User: The target is a DUF7716 domain-containing protein from Variovorax paradoxus, possibly just one domain of it.

Target sequence: MANEILRMQKISLKEAIEEIENFKGWLYLSPPPWSVESEGFFYSTDVDLLPVDEKKIRDEFEAQGWKSTVSKEDIEDIIENTKNQIEDPSIDQLFEAFNFFYENDAYIEW

Starting minibinder, 88 residues: SQKEYEDYFLEKAKATLLEMLEAKGPENAGREDRIVIFETVLYIYYKEMKKIMSEELAEKVLKAVRMGLYVYLKQVMDAYEAAVAAAQ

This is the structural model for those sequences.
């Protein structure tokens, strides 16, 4: 796990949101407080795992100091929800929507 | 139709989600427990979708079901929190 983290492509949260189509799996970020510049990575296995087994992976990354956040699918849905309410939302608006979703398990109302 | 599949699977997913949350006990379900429950429901019904529709259509239906299921989860948790507050 630690060796695999060292080999992972590190990206900013801004890059994660703006280029979400290029990523898969779960997003992990450096510890909060977060900003659009927060460092993180996506991780996905090559095999289809049950959600309970995926949780074990998230626990392992958290033990290494990387905060598990949301899936790629969640981020896509957050972006879509925001675009349904705001024409051409800014990165700051998408970041606010990301934080709201993380804290509330719900989509922000604009 | 896609809409008919979305409606059917969302109702099935809601029922299963509620059953699993009640079995866990909403007061005992932290964020990670709710994630596991939520994703398990989607995992189950995505497999069922792929038995009766193309993978392309199943992905579209799953997306709609996922978004609707988050709306429902919020409603369930809000109702639980309101009930706890009223009992105090």
């Amino acid at each position: 796990m630690a060796n695999e983290i060292l080999r992972m492509q590190k990206i900013s949260l801004k890059e994660a949101i703006e280029e979400i189509e290029n990523f898969k799996g779960w997003l992990y970020l450096s510890p909060p407080p977060w900003s659009v510049e927060s460092e993180g990575f996506f991780y996905s296995t090559d095999v289809d795992l049950l959600p309970v087994d995926e949780k074990k992976i998230r626990d392992e990354f958290e033990a290494q100091g990387w905060k598990s956040t949301v899936s790629k699918e969640d981020i896509e849905d957050i972006i879509e929800n925001t675009k349904n309410q705001i024409e051409d939302p800014s990165i700051d608006q998408l970041f606010e929507a990301f934080n709201f979703f993380y804290e509330n398990d719900a989509y922000i109302e604009w | 139709s896609q809409k008919e599949y979305e409606d059917y699977f969302l109702e099935k997913a809601k029922a299963t989600l509620l059953e699993m949350l009640e079995a866990k006990g909403p007061e005992n379900a932290g964020r990670e427990d709710r994630i596991v429950i939520f994703e398990t429901v989607l995992y189950i019904y995505y497999k069922e979708m792929k038995k009766i529709m193309s993978e392309e259509l199943a992905e579209k239906v799953l997306k709609a079901v996922r978004m609707g299921l988050y709306v429902y989860l919020k409603q369930v948790m809000d109702a639980y929190e309101a009930a706890v507050a009223a009992a105090q």

What is the site like?

Expert: It spans the target's helices, strands and loops, mixing acidic residues such as Asp74, Asp77 and Asp105 with nonpolar ones such as Pro51, Val52, Phe101 and Tyr107. The binder's helices 2 and 3 face it. All structures and binding effects here are computed, not measured.

User: Changes are to the binder, their contact partners belong to the target, and the template is the best design so far. Gln2 in helix 1 and Ile44 in helix 2 have no steady partners. Does Gln2Glu + Ile44Glu strengthen binding?

Expert: No, predicted binding gets much weaker, with no reliable docked arrangement. Contacts don't explain it; a charge replacing Ile44 might disturb the binder's own packing.

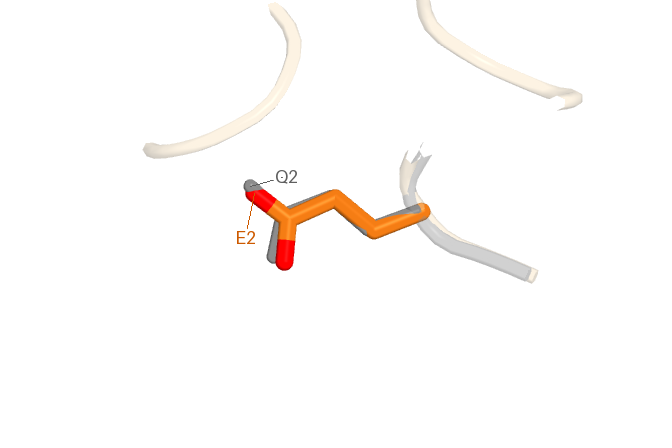
Gln2Glu is overlaid on the template's pose with no target residue nearby; close-ups show old side chains gray, new ones orange and target residues blue. Dashes in these pictures mark polar contacts in a single prediction; a bond that most other predictions lack is treated as absent in the text.

User: Tyr43 in helix 2 rests against Leu50 and Pro51. Arg66 in helix 3 touches Glu73 and salt-bridges Asp74. Tell me plainly whether Tyr43Gln + Arg66Phe helps or harms.

Expert: It harms predicted binding greatly, leaving the binder's placement uncertain. Losing either the ring or the charge could be responsible.

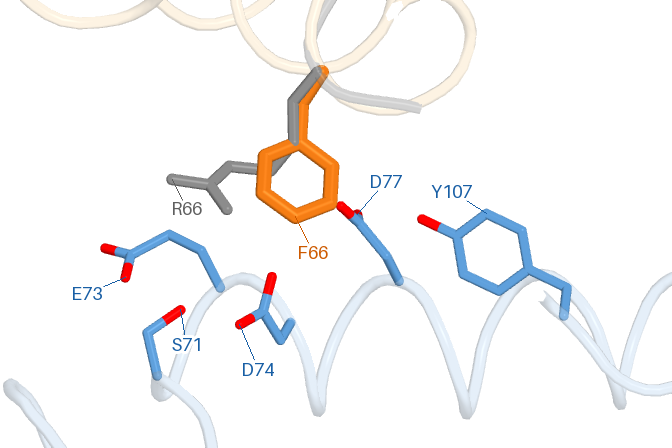
Arg66Phe is overlaid on the template's pose near Glu73, Asp74 and Asp77.

User: Glu39 in helix 2 touches Pro51, near the like-charged Asp74. Tyr70 in helix 3 hydrogen-bonds to Asp74 and lies against it, Phe101 and Tyr107. Does Glu39Asp + Tyr70Ile reduce the hold?

Expert: No, the predicted hold becomes firmer, and this mutant becomes the template. Asp39 keeps Pro51 but now neighbors Glu54. Ile70 keeps both aromatic partners, while the binder's Arg66 gains a hydrogen bond to Ser71 and a salt bridge to Asp77. Those bonds may explain the gain, though neither change can be credited alone.

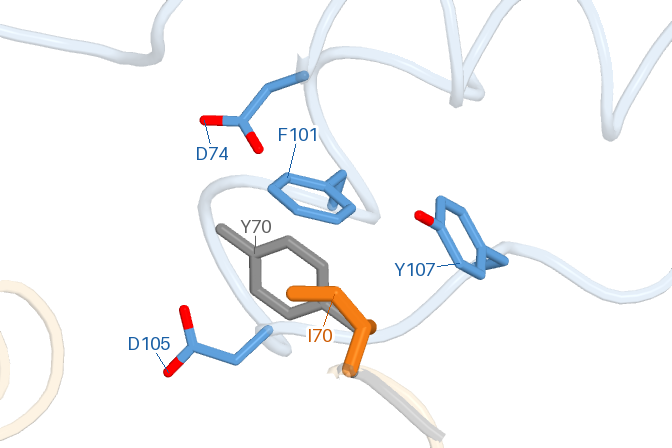
Tyr70Ile is shown with Asp74, Phe101, Asp105 and Tyr107.

User: Lys74 in the binder's helix 3 touches Ala106. Is Lys74Gln predicted to strengthen or weaken binding?

Expert: Predicted to weaken it. Gln74 still touches Ala106, and the binder's Glu32 gains a hydrogen bond to Ser68, but Arg66 loses Glu73. Positive charge probably suits this acidic neighborhood.

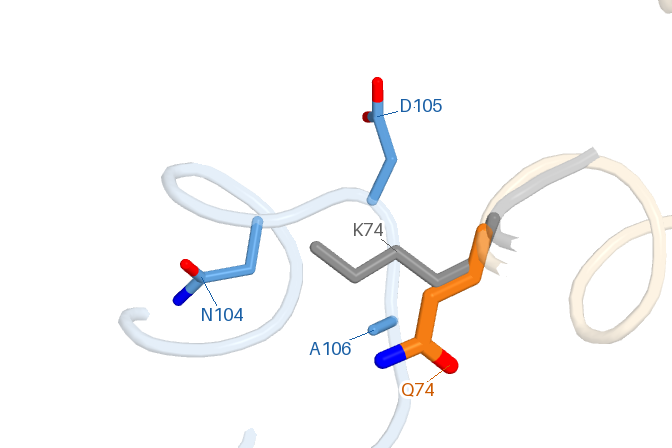
Lys74Gln appears beside Asn104, Asp105 and Ala106.

User: Arg34 in helix 2 salt-bridges Asp105, and Arg66 engages Ser71, Glu73, Asp74 and Asp77. Does Arg34Phe + Arg66Asp strengthen binding?

Expert: No, modeled binding gets far weaker, and no dependable complex emerges. Both arginines' salt bridges are forfeited, and Asp66 would probably repel the acids around it.

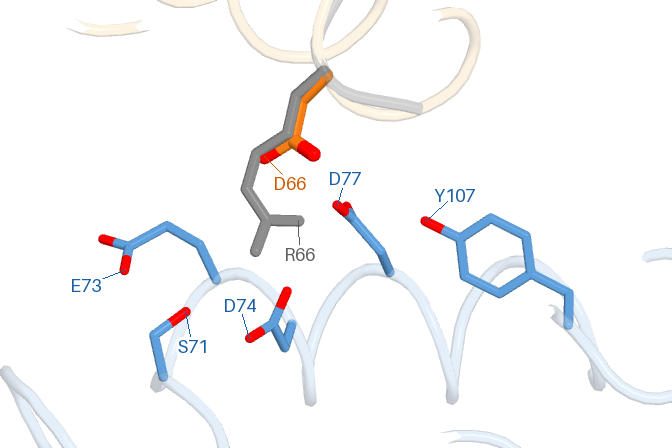
Arg66Asp is superimposed on the template's pose among Glu73, Asp74 and Asp77.

User: Glu81 in helix 3 has no lasting target contact. Does Glu81Ala help or harm?

Expert: Neither, really, in the predictions. Ala81 has no steady partner either, so the position seems to lie outside the interface. The template keeps Glu81.

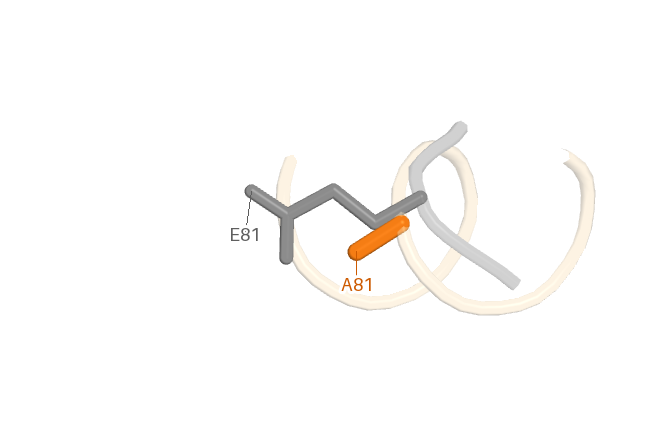
Glu81Ala is shown with no target residue close enough to draw.

User: Arg31 in helix 2 hydrogen-bonds to the backbone of Thr69 and leans on Tyr102. Does Arg31Leu reduce the hold?

Expert: Yes, the predicted hold is sharply reduced, and the docking becomes uncertain. Leucine is shorter and its side chain cannot donate a hydrogen bond, so an anchor is probably lost.

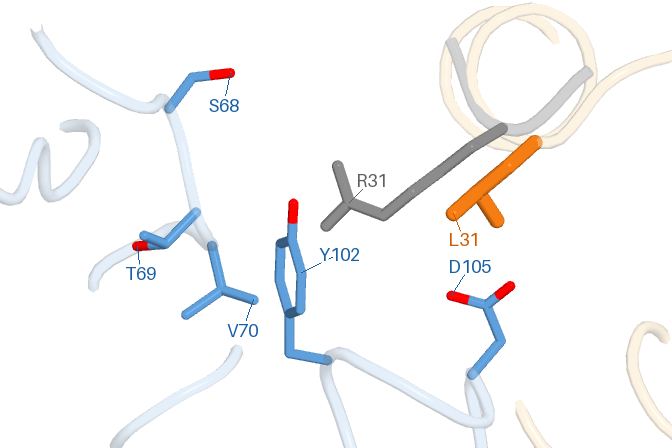
Arg31Leu is laid over the template's pose near Thr69 and Tyr102.

User: Ile70 sits against Phe101 and Tyr107. Is Ile70Leu predicted to strengthen or weaken binding?

Expert: Predicted to weaken it greatly. Leu70 touches the same rings, while the binder's Met67 loses Asp77. Different branching may shift the helix, but the contacts hardly explain so large a drop.

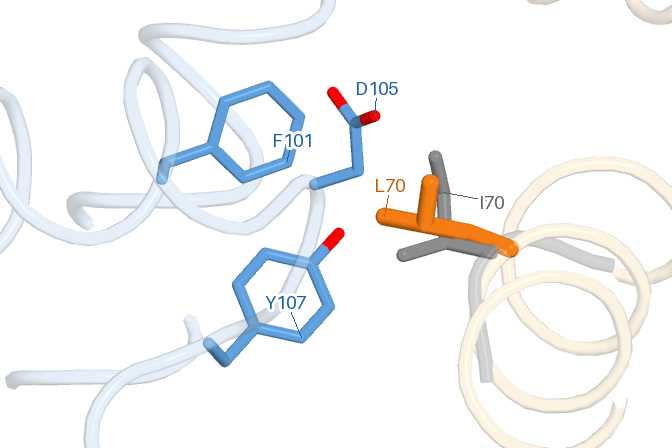
Ile70Leu is shown with Phe101, Asp105 and Tyr107.

User: With Arg66 on its acidic cluster and Ile70 on those rings, does Arg66Gln + Ile70Thr strengthen binding?

Expert: No, predicted binding gets much weaker, without a trustworthy pose. Glutamine cannot form salt bridges and threonine offers less nonpolar surface; either could matter.

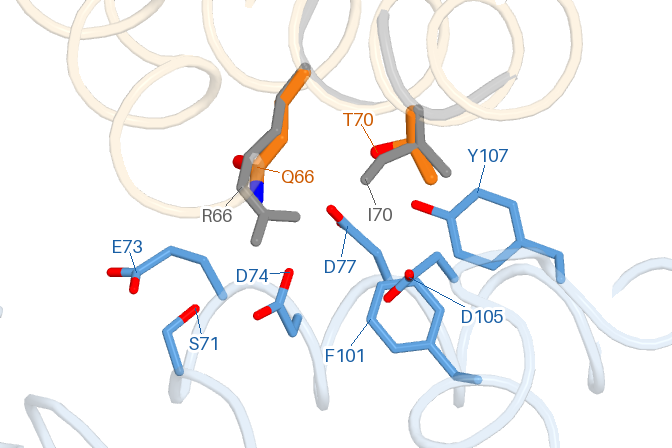
Arg66Gln + Ile70Thr is overlaid on the template's pose near Asp74, Asp77, Phe101 and Tyr107.

User: Asp39 touches Pro51 near Glu54, and Met67 in helix 3 touches Asp77 and Glu80. Tell me plainly whether Asp39Gln + Met67Phe helps or harms.

Expert: It helps predicted binding, and both changes enter the template. Gln39 keeps Pro51 without the like-charge pairing. Phe67 keeps Asp77 and trades Glu80 for Tyr107. Less repulsion, added aromatic packing or both may account for the gain.

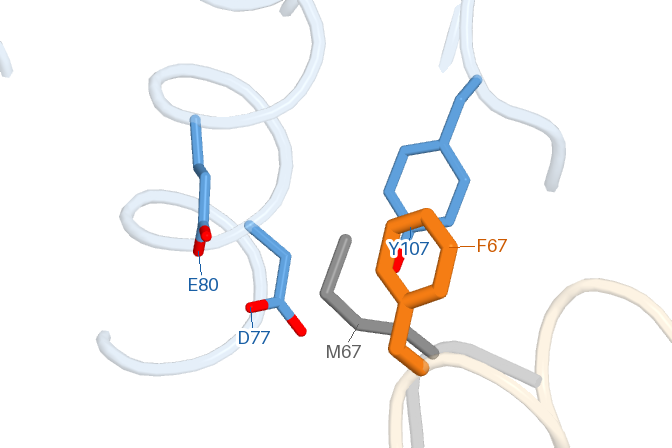
Met67Phe appears with Asp77, Glu80 and Tyr107.

User: Arg66 touches Glu73 and bridges Asp74 and Asp77, while Phe67 meets Asp77 and Tyr107. Does Arg66Tyr + Phe67Asn reduce the hold?

Expert: Yes, the computed hold is greatly reduced, with no convincing placement. Every mutant lacking Arg66 so far fares badly, suggesting its charge matters, although each carries a second change.

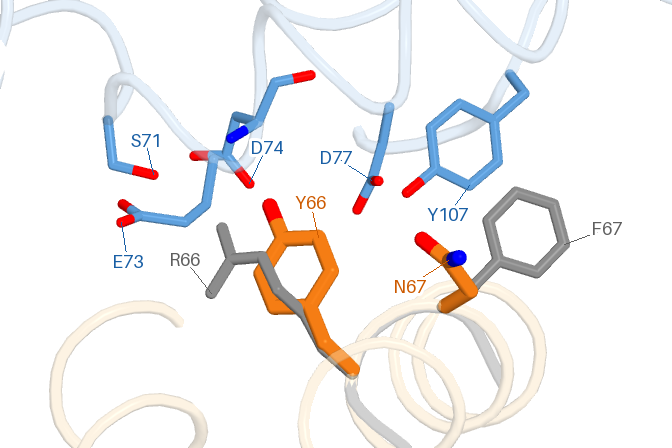
Arg66Tyr + Phe67Asn is superimposed on the template's pose near Asp74, Asp77 and Tyr107.

User: Arg31 holds Thr69 and Tyr102, while Lys47 in helix 2 only grazes Asp48. Is Arg31Gln + Lys47Met predicted to strengthen or weaken binding?

Expert: Predicted to weaken it severely, with the docking unresolved. Glutamine can donate hydrogen bonds but lacks arginine's reach and charge. That is the likelier cause, though Lys47Met may contribute.

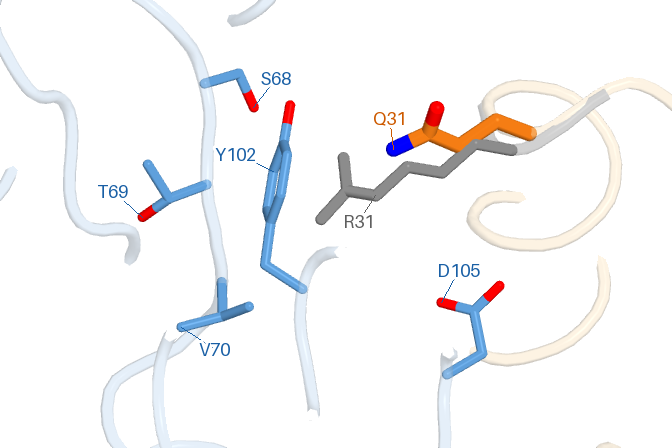
Arg31Gln is overlaid on the template's pose beside Thr69 and Tyr102.

User: Arg31 has those same partners in this template as in the previous one. Does Arg31Leu strengthen binding here?

Expert: No, predicted binding again gets far weaker, with no reliable pose. Gln39 and Phe67 apparently cannot compensate for the missing arginine.

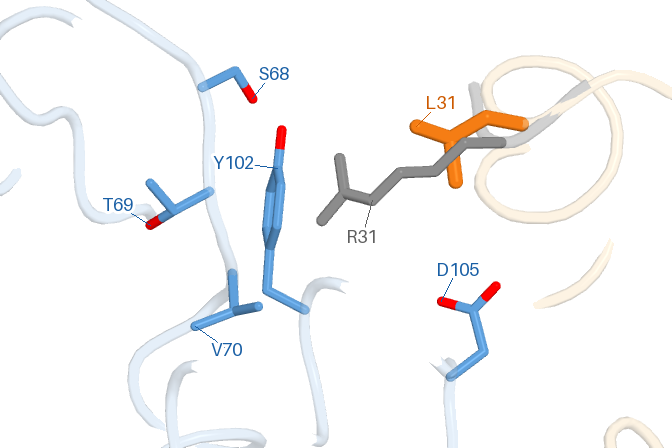
Arg31Leu is laid over the current template's pose near Ser68, Thr69 and Tyr102.

User: Tyr43 touches Leu50 and Pro51, and Lys63 in helix 3 salt-bridges Asp77 and Glu80. Does Tyr43Phe + Lys63Arg help or harm?

Expert: Neither, really; predicted binding is similar, so the template stands. Phe43 keeps Leu50 but loses Pro51, and Arg63 keeps both bridges. Preserving the ring and the charge seems sufficient.

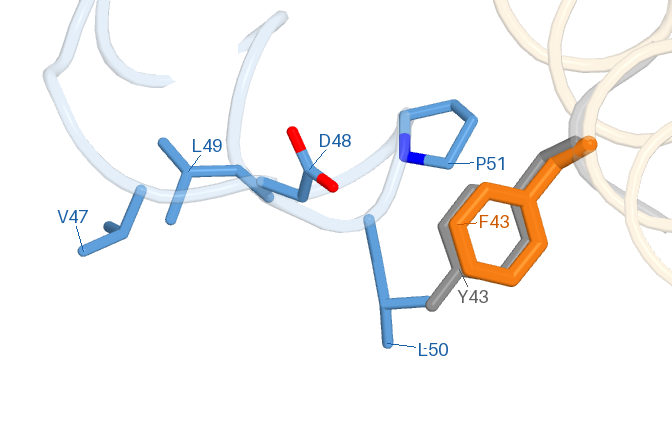
Tyr43Phe is shown with Asp48, Leu50 and Pro51.

User: Glu32 in helix 2 touches Lys55 and salt-bridges Arg58, near the like-charged Glu62. Does Glu32Trp reduce the hold?

Expert: Yes, the predicted hold drops steeply, and the binder has no clear placement. Tryptophan gives up the salt bridge and is probably too bulky for this charged spot.

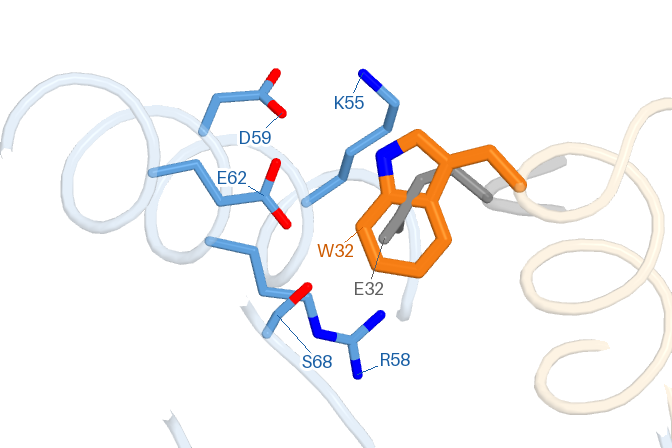
Glu32Trp appears with Lys55, Arg58 and Glu62.

User: Val36 in helix 2 nestles against Val52 and Lys55. Is Val36Phe predicted to strengthen or weaken binding?

Expert: Predicted to weaken it greatly. Phe36 keeps Val52 and swaps Lys55 for Pro51. The binder's Arg31 adds contacts with Thr69 and the Ser68 backbone, and Gln39 hydrogen-bonds to Arg58. These shifts suggest the large ring pushes the helix into a poorer fit despite the extra contacts.

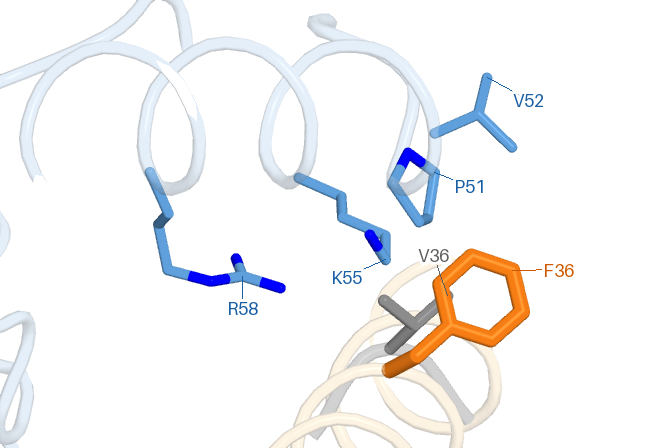
Val36Phe is shown among Pro51, Val52, Lys55 and Arg58.

User: Ile70 still rests on Phe101 and Tyr107. Does Ile70Arg strengthen binding?

Expert: Yes, it strengthens predicted binding greatly, and Arg70 joins the template. It keeps both rings, lies against Asp105, and salt-bridges Asp74 and Asp105, although the binder's Lys63 and Phe67 lose Asp77. Arginine likely suits both sides of this spot: its long chain packs against the aromatics while its charged tip pairs with the acids, which isoleucine and leucine cannot do.

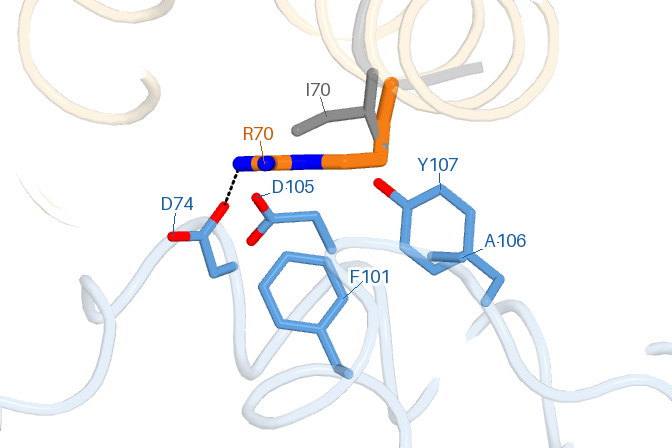
Ile70Arg is shown with Asp74, Phe101, Asp105 and Tyr107.

User: Val71 in helix 3 touches Tyr107. Tell me plainly whether Val71Ile helps or harms.

Expert: Neither, really, as modeled, so Val71 stays. Ile71 keeps Tyr107, Phe67 regains Asp77, and Arg70 loses its packing against Asp105 but keeps the salt bridge. There seems to be room for the extra carbon, but little benefit.

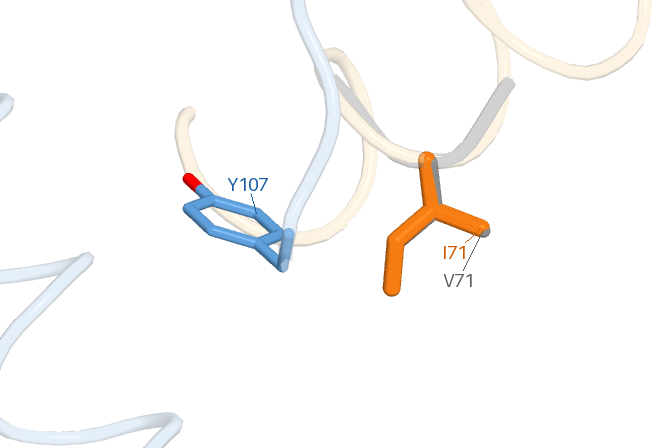
Val71Ile appears beside Tyr107.

User: Which design is best overall?

Expert: The one carrying Glu39Gln + Met67Phe + Tyr70Arg relative to the start. Its predicted binding is far better, and its interface is modeled with confidence.

Final sequence: SQKEYEDYFLEKAKATLLEMLEAKGPENAGREDRIVIFQTVLYIYYKEMKKIMSEELAEKVLKAVRFGLRVYLKQVMDAYEAAVAAAQ

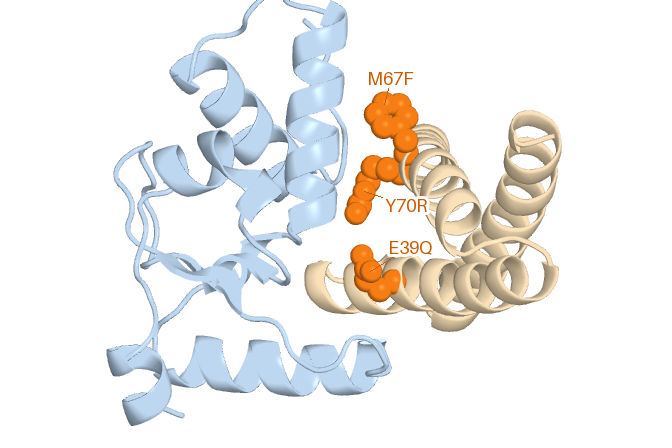
The final complex shows the target pale blue, the binder pale orange and side chains differing from the start as orange spheres.

User: What does this target want from a binder?

Expert: The predictions favor positive charge along helix 3: Arg70 between the target's aromatic rings and Asp74 and Asp105, Arg66 by Glu73 and Asp77, lysine or arginine at 63 by Glu80, and Lys74 by Ala106. Nonpolar Phe67 and valine or isoleucine at 71 cover Tyr107.

On helix 2, they favor Arg31 reaching the Thr69 backbone, Glu32 pairing with Arg58, and compact Val36 against Val52. Arg34 by Asp105, neutral Gln39 by Pro51 and a ring at 43 by Leu50 also fit. Their individual worth is less certain because, like positions 63, 66 and 67, they change only in pairs. Ile35 touches Trp26 but is untested.

The predictions argue against removing the interface arginines, bulky rings at 32 or 36, leucine at 70, and probably acidic side chains facing the target's acidic patches.